Designing a minibinder against HlyU

An arginine stood out in this site, in a loop just past the end of a strand, with a serine and an aspartate following it and a helix nearby. The target was HlyU, a transcriptional activator from Vibrionaceae, and the binder was a helical protein of 87 residues. All structures and outcomes here came from computation, so higher or lower affinity means a prediction, never a measurement.

Target sequence: MGLFSRLFGSSTATEPTVEPVEYKSFLIYPNSEPDGSQFRIAGKLTKEINGELKEHRFIRSDVISSKANADELMVSKAKVLIDQLGDSLFK

Starting binder: SDLARELVEFAQEAYEEYLKNNPDKDLKAFAEYFFEKLVKNKNFSKFPDYLKKEIDKILKRIKPDESLEDVVEMVKDDILDYLLELQ

Modelled complex:
């Protein structure tokens, strides 16, 4: 994205589409959050149950300097949580 | 029954009890309260040094604008991850 295009089109921005990771009928949305110069491991898990979209906020105390690495670790830990709790993580 | 499910249920009960008695929603006080409840519970009390370390880590990382709900989730997720890795 060049500086010239920002001067003429900056009021509308297209954000990259983040594809969730599908795991055992769950959708994992990694979205680690800025915390100073680091990123807190965070995101959400969703699943459609009986026609309703259920959501679970995933958040850890851990921080990592790379958002990409934090998001990768979020996905890895989310899979463990899904394996241990299944649908019970929404209760 | 699964230890993970027991932790989730225990944490929900502790959160609800805390809210009933602590309307100011002091986040640091909740984390300390939850630690005290964990060390007295026979399912989770086997590892008090590790539980203390996890709670201390959370206390050092709580931001001023953190919601109580996020603190509860951090406590559950951090401790669950730790307990499951000990298996």
């Amino acid at each position: 994205m060049g500086l010239f295009s920002r001067l003429f089109g900056s009021s509308t921005a297209t954000e990259p589409t983040v594809e969730p990771v599908e795991y055992k009928s769950f959708l994992i949305y990694p979205n680690s959050e800025p915390d100073g110069s680091q990123f807190r491991i965070a995101g959400k898990l969703t699943k459609e149950i009986n026609g309703e979209l259920k959501e679970h906020r995933f958040i850890r105390s851990d921080v990592i300097s790379s958002k990409a690495n934090a998001d990768e670790l979020m996905v890895s830990k989310a899979k463990v949580l899904i394996d241990q709790l299944g649908d019970s993580l929404f209760k | 029954s699964d230890l993970a499910r027991e932790l989730v249920e225990f944490a929900q009960e502790a959160y609800e009890e805390y809210l009933k008695n602590n309307p100011d929603k002091d986040l640091k006080a909740f984390a300390e309260y939850f630690f005290e409840k964990l060390v007295k519970n026979k399912n989770f009390s086997k590892f008090p040094d590790y539980l203390k370390k996890e709670i201390d880590k959370i206390l050092k990382r709580i931001k001023p604008d953190e919601s109580l709900e996020d603190v509860v989730e951090m406590v559950k997720d951090d401790i669950l991850d730790y307990l499951l890795e000990l298996q």

The binder initially laid helix 4 along target residues Arg57 to Ser61 and against the target helix bearing Lys77 and Gln84, with helices 1 and 3 on the flanks. Every swap was made in the binder, and each design was compared with the parent, the best design up to that point.

1. The first design was p.Arg5Val + p.Glu66Phe + p.Asp81Glu. Arg5 had hydrogen-bonded to target Ser88, Glu66 had paired with target Arg40, and Asp81 had formed salt bridges with target Arg60 and Lys77. Predicted affinity was much higher, and this became the parent. Val5 made little contact, Phe66 lay against target Arg40 and Ile59, and Glu81 kept the salt bridges. Added nonpolar contact or the longer acid may have helped, but their effects could not be separated.

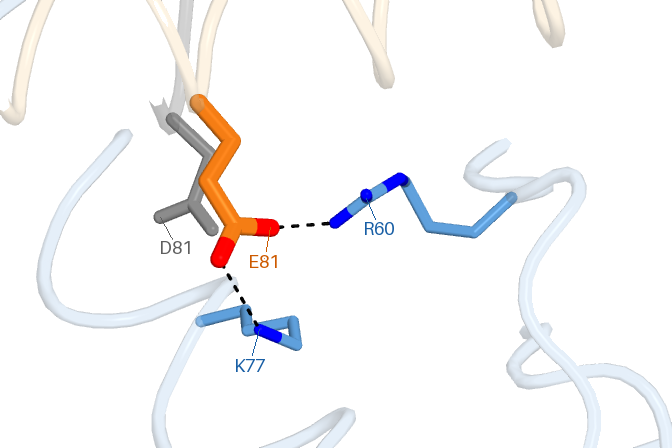
The p.Asp81Glu swap beside target Arg60 and Lys77, with the old side chain gray, the new one orange and target residues blue. These views use one predicted model apiece and draw its polar contacts as dashes; only those that persist from model to model count as bonds in the text.

2. In p.Asp78Asn + p.Glu81Asp, the residues replaced were Asp78, which bound target Arg60 and Ser61, and Glu81, which bridged target Arg60 and Lys77. The design was expected to be a weaker binder and was dropped. Asn78 still made hydrogen bonds but, being neutral, could form no salt bridge, while Asp81 kept its charged partners. The missing charge beside target Arg60 was a plausible cause, though the shorter acid may have contributed.

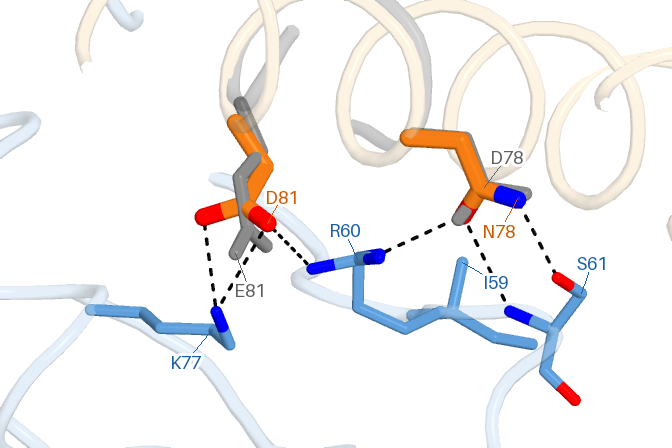
The p.Asp78Asn and p.Glu81Asp swaps with target Ile59, Arg60, Ser61 and Lys77.

3. Next came p.Ala4Leu + p.Phe66Arg + p.Glu81Lys. Ala4 had rested on target Leu85, Phe66 on target Arg40 and Ile59, and Glu81 between target Arg60 and Lys77. Predicted affinity fell sharply, and the parent was retained. No reliable bound arrangement emerged. Putting positive charges opposite basic target residues probably caused repulsion, and Leu4 may have added crowding.

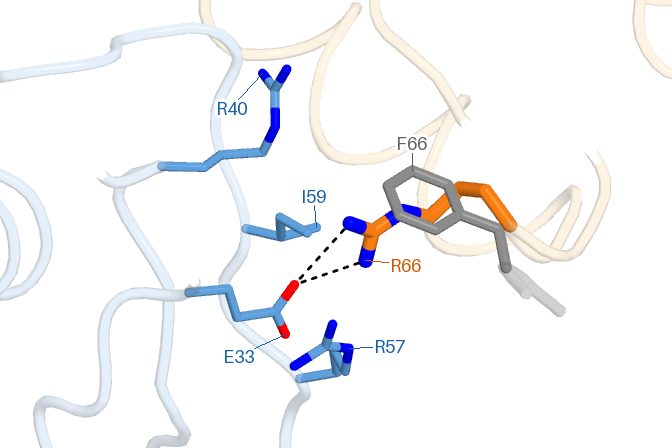
The p.Phe66Arg swap near target Glu33, Arg40, Arg57 and Ile59.

4. The pair p.Val5Lys + p.Asp77Gln replaced a valine that grazed target Leu85 and Ser88, and an aspartate that touched target Phe58 and hydrogen-bonded to the backbone of target Ile59. This design was expected to be a stronger binder and became the parent. Lys5 reached target Ser88, while Gln77 bonded to the backbone of target Arg57 and Ile59 and contacted target Phe58 and Leu81. An amide both donates and accepts hydrogen bonds, which probably suited the strand edge, although Lys5 may have shared the credit.

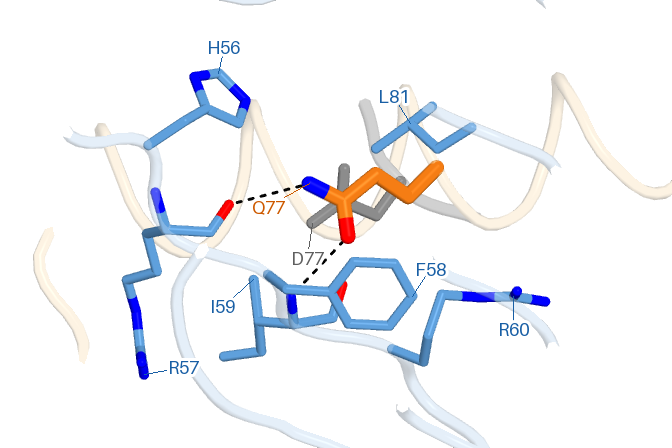
The p.Asp77Gln swap beside target residues His56 to Arg60 and Leu81.

5. With p.Ala4Arg + p.Met74Arg, arginines replaced Ala4, which sat against target Gln84 and Leu85, and Met74, which covered target Ile59, Arg60 and Ser61. Predicted affinity was far lower, so neither was kept. The complex could not be modelled with confidence. Arg74 would have brought positive charge to a nonpolar contact beside target Arg60, and Arg4 may have been too large.

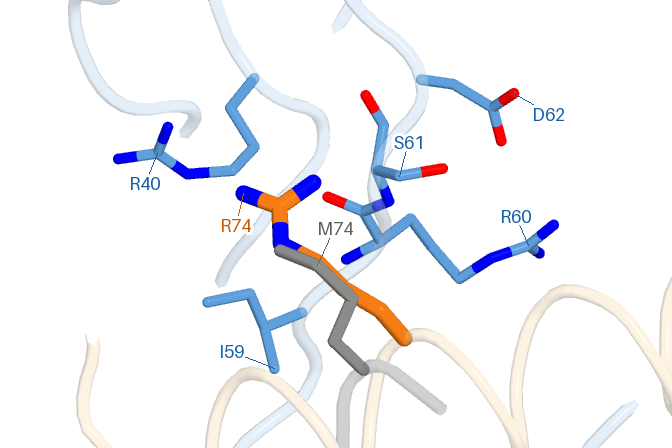
The p.Met74Arg swap, laid onto the earlier design's pose, with target Arg40, Ile59, Arg60, Ser61 and Asp62.

6. The swaps p.Arg61Met + p.Lys76Gln followed. In the parent, Arg61 formed a salt bridge with target Asp35 and leaned on target Ser61 and Val63, whereas Lys76 only brushed target His56. The result was expected to be a weaker binder and was set aside. Met61 touched only target Ser61, and Gln76 had no lasting partner. Losing the charge pair with target Asp35 seemed the likelier cause.

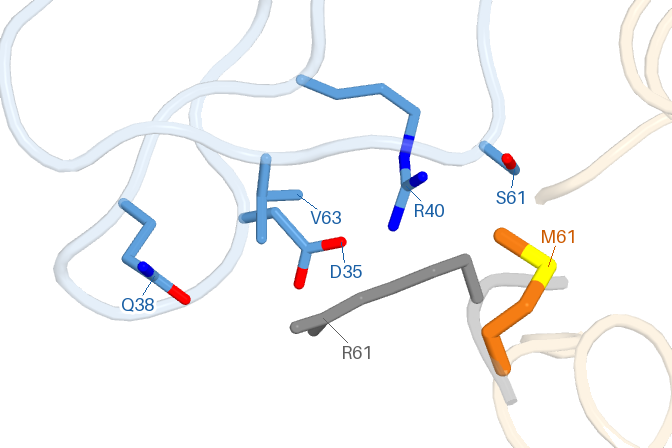
The p.Arg61Met swap among target Asp35, Gln38, Arg40, Ser61 and Val63.

7. In p.Ser1Asp + p.Arg61Leu + p.Phe66Leu, Ser1 had hydrogen-bonded to target Gln84, Arg61 had paired with target Asp35, and Phe66 had covered target Arg40 and Ile59. Predicted affinity was much lower, and the parent stood. Asp1 and Leu66 found no stable contacts, and helix 1 lost its packing against target Leu85. Leu61 still touched target Ser61 and Val63 but offered no charge, again suggesting that packing could not replace the salt bridge, though the other losses clouded the comparison.

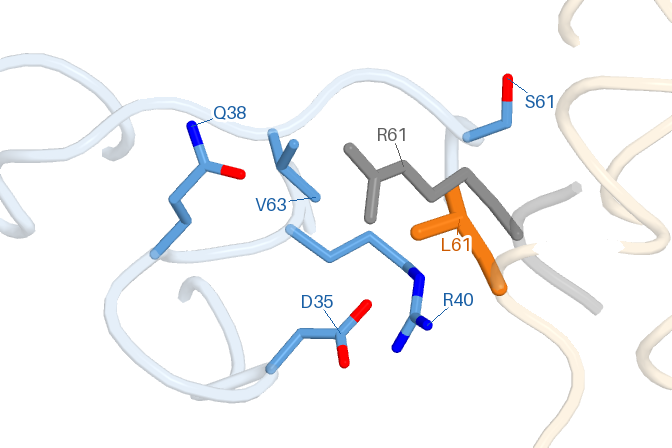
The p.Arg61Leu swap among target Asp35, Gln38, Arg40, Ser61 and Val63.

8. The combination p.Ala4Phe + p.Asp78Trp placed aromatic rings where Ala4 had met target Gln84 and Leu85, and where Asp78 had bound target Arg60 and Ser61. It was expected to be a far weaker binder and was discarded. No dependable complex was obtained. Either ring might have crowded the interface, and Trp78 also removed an acid from a polar network.

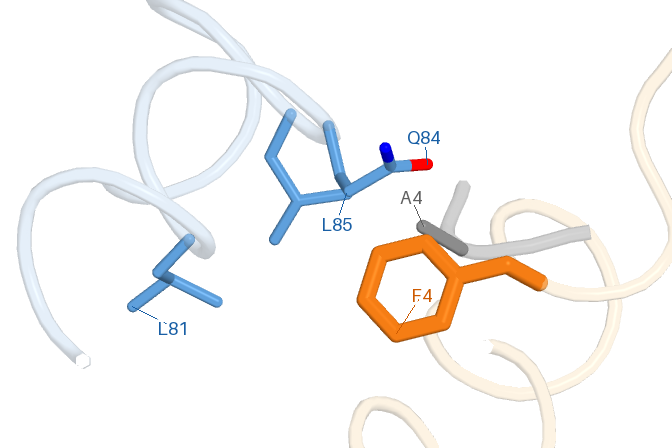
The p.Ala4Phe swap facing target Leu81, Gln84 and Leu85.

9. Then came p.Ile58Leu + p.Asp70Asn + p.Leu84Gly. Ile58 had lain at the fringe of target Ser61, Asp70 had paired with target Arg57, and Leu84 had rested on target Gln84. Predicted affinity was about the same, so the parent remained. All the new residues made only glancing contact, while binder Lys57 and Arg61 gained hydrogen bonds to target Ser61. The salt bridge to target Arg57 was apparently dispensable here, or its loss was offset.

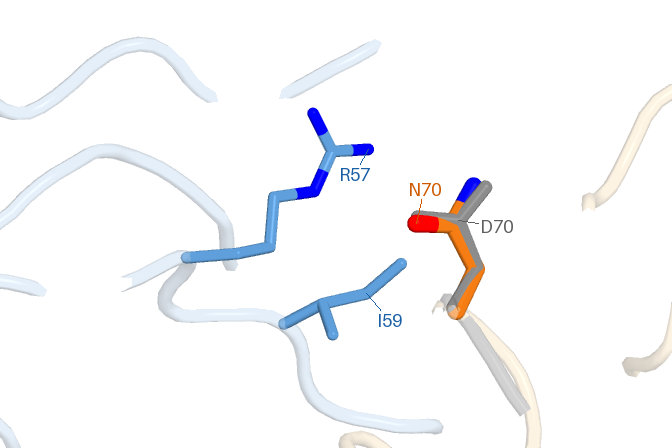
The p.Asp70Asn swap beside target Arg57 and Ile59.

10. The swaps p.Asn41Asp + p.Val72Lys changed a loop residue and a helix 4 residue, neither in regular contact with the target. Predicted affinity was higher, and both were carried forward. The new side chains did not engage the target either. Binder Glu81 gained packing against target Lys77, and Ser1 lost its bonds to target Gln84. These contacts did not explain the gain.

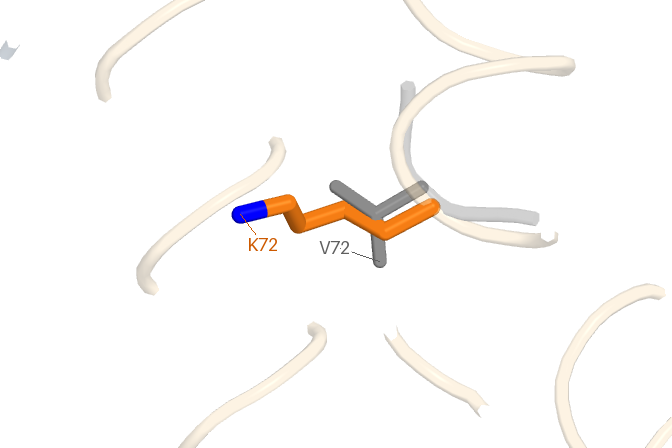
The p.Val72Lys swap, with no target residue close enough to be drawn.

11. In p.Ser1Tyr + p.Asp70Gln, Ser1 had only skimmed target Gln84, while Asp70 had formed a salt bridge with target Arg57. The design was expected to be a much weaker binder and was not kept. Tyr1 settled on target Leu85 and Gln70 on target Ile59, while binder Arg61 lost target Asp35 and binder Glu73 lost its hydrogen bond to target His56. Since a neutral residue at 70 had been tolerated in design 9, added bulk at either position was a likelier cause than lost charge.

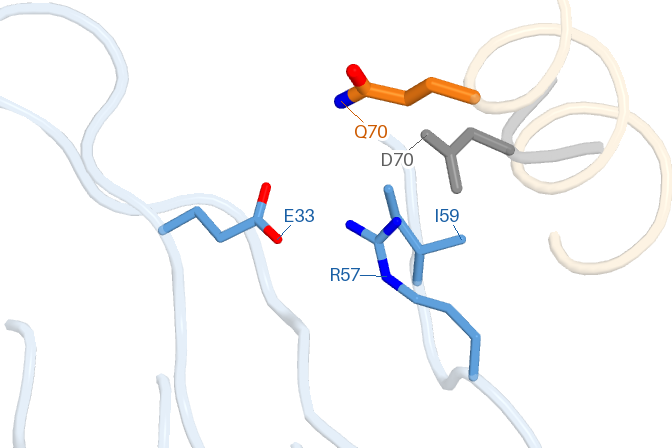
The p.Asp70Gln swap near target Glu33, Arg57 and Ile59.

12. The pair p.Asn22Ala + p.Phe66Asp altered Asn22, which had no consistent target partner, and Phe66, which lay on target Arg40 and Ile59. Predicted affinity was essentially unchanged, and the parent stayed. Asp66 formed a salt bridge with target Arg40. An arginine offers both a flat surface for a ring and a charge for an acid, so one interaction may have substituted for the other.

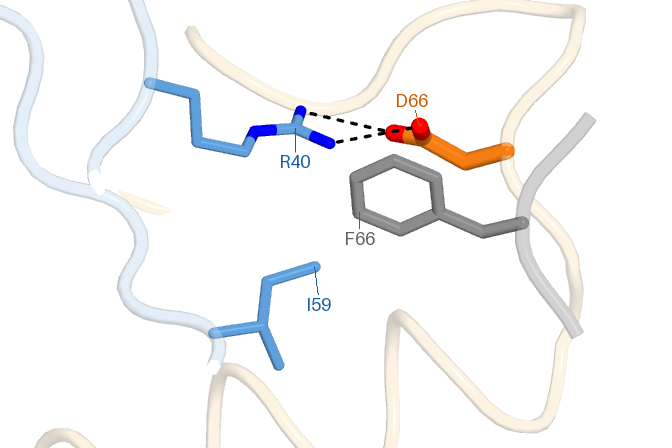
The p.Phe66Asp swap beside target Arg40 and Ile59.

13. With p.Arg61Ala + p.Phe66Asp, the same swap of Phe66, from its place on target Arg40 and Ile59, accompanied removal of the arginine that paired with target Asp35. Predicted affinity dropped steeply, and the design was abandoned. Asp66 again bound target Arg40, but Ala61 reached neither target Asp35 nor Val63, and binder Asp78 lost its salt bridge to target Arg60. Because Asp66 had been tolerated in design 12, the loss of Arg61 was probably responsible.

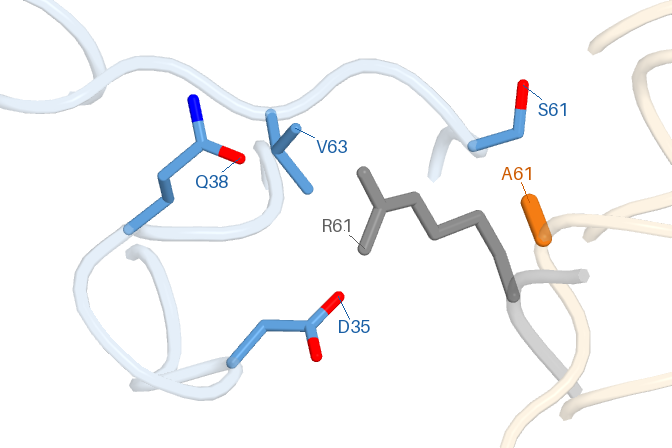
The p.Arg61Ala swap among target Asp35, Gln38, Ser61 and Val63.

14. The swaps p.Leu80Val + p.Leu84Val shortened helix 4 leucines that had touched target Leu81 and Gln84, respectively. This design was expected to be a stronger binder and became the parent. Binder Val80 contacted target Leu81 and Gln84, binder Val84 contacted target Val80 and Gln84, and Ser1 regained its hydrogen bonds to target Gln84. The smaller side chains may have let the helices sit together more snugly.

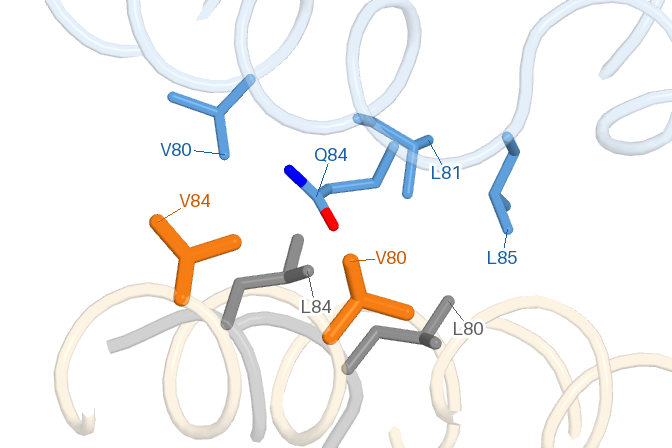
The p.Leu80Val and p.Leu84Val swaps facing target Val80, Leu81, Gln84 and Leu85.

15. In p.Lys5Asn + p.Glu81Ile, Lys5 had leaned on target Leu85, and Glu81 had bridged target Arg60 and Lys77. Predicted affinity was far lower, leaving the parent in place. The binder shifted, Asn5 lost contact, and Ile81 lay against target Phe58, Arg60, Lys77 and Val80. Broader nonpolar contact apparently could not compensate for the missing salt bridges, although Asn5 may also have hurt.

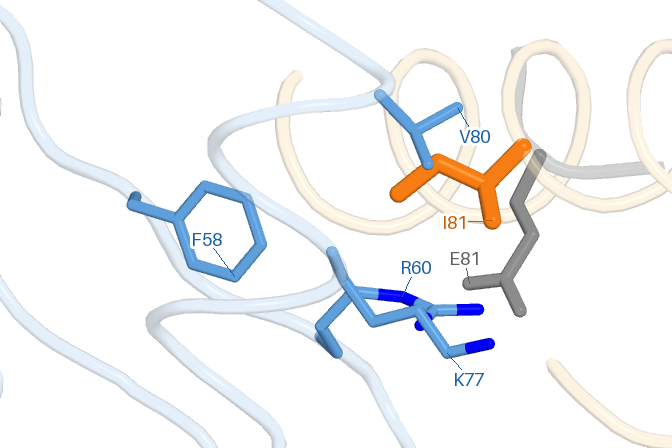
The p.Glu81Ile swap among target Phe58, Arg60, Lys77 and Val80.

16. The swaps p.Glu73Asp + p.Gln77Trp + p.Asp78Thr all lay on helix 4. Glu73 had hydrogen-bonded to target His56, Gln77 to the target strand's backbone, and Asp78 had bound target Arg60 and Ser61. The design was expected to be a much weaker binder and was dropped. Asp73 made only faint contact, Trp77 traded backbone bonds for packing on target His56, Leu81, Leu85 and Leu89, and Thr78 offered just a hydrogen bond to target Arg60. The combined loss of polar interactions probably outweighed the added packing.

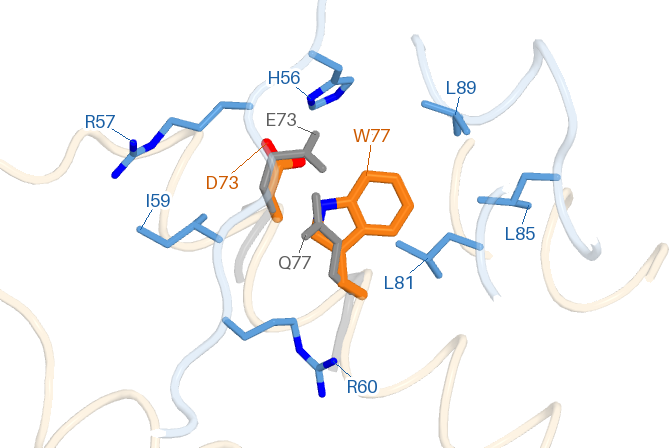
The p.Gln77Trp and p.Glu73Asp swaps with target His56, Arg57, Ile59, Arg60, Leu81, Leu85 and Leu89.

17. In p.Lys5Phe + p.Glu81Trp, rings replaced Lys5, which touched target Leu85, and Glu81, the partner of target Arg60 and Lys77. Predicted affinity was much lower, and the parent was kept. Phe5 covered target Leu85 and Ser88, while Trp81 met target Lys77 and Val80 without salt bridges. Together with designs 3 and 15, this suggested that position 81 needed an acid, though it was never changed alone.

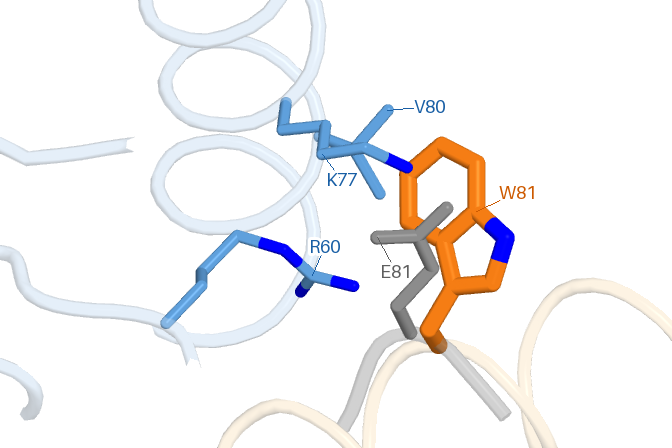
The p.Glu81Trp swap beside target Arg60, Lys77 and Val80.

Design 14 was the best overall, with a confidently modelled interface and a predicted affinity far above the start. It carried p.Arg5Lys + p.Asn41Asp + p.Glu66Phe + p.Val72Lys + p.Asp77Gln + p.Leu80Val + p.Asp81Glu + p.Leu84Val.

Final binder: SDLAKELVEFAQEAYEEYLKNNPDKDLKAFAEYFFEKLVKDKNFSKFPDYLKKEIDKILKRIKPDFSLEDVKEMVKQDIVEYLVELQ

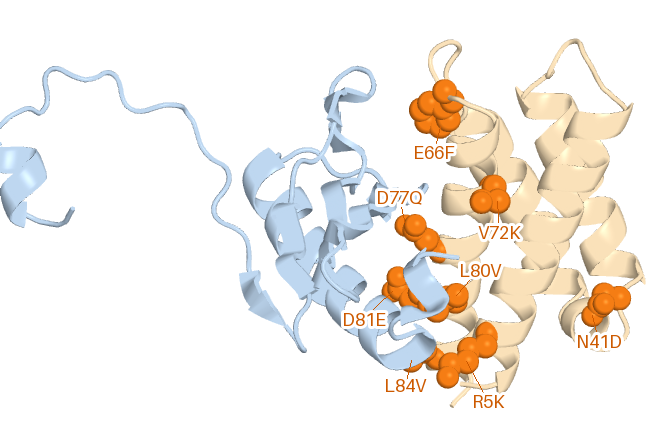
The final complex, with the target pale blue, the binder pale orange and side chains that differ from the start as orange spheres.

The predictions favored a binder that matched the target's charges: Asp78 facing target Arg60 and Ser61, Glu81 between target Arg60 and Lys77, and Arg61 reaching target Asp35. Along the target strand, they favored Gln77 for backbone hydrogen bonds and retained nonpolar Met74 over target Ile59. Against the target helix, they favored compact side chains, namely valines at binder positions 80 and 84 and alanine at 4. Binder position 66 accepted either phenylalanine or aspartate, and 70 tolerated asparagine.

The predictions disfavored positive charge at binder positions 66, 74 and 81, bulky residues at 1, 4, 77 and 78, and any loss of charge at 61, 78 or 81. Because swaps always came in groups, these preferences remained inferences, best supported where different designs agreed.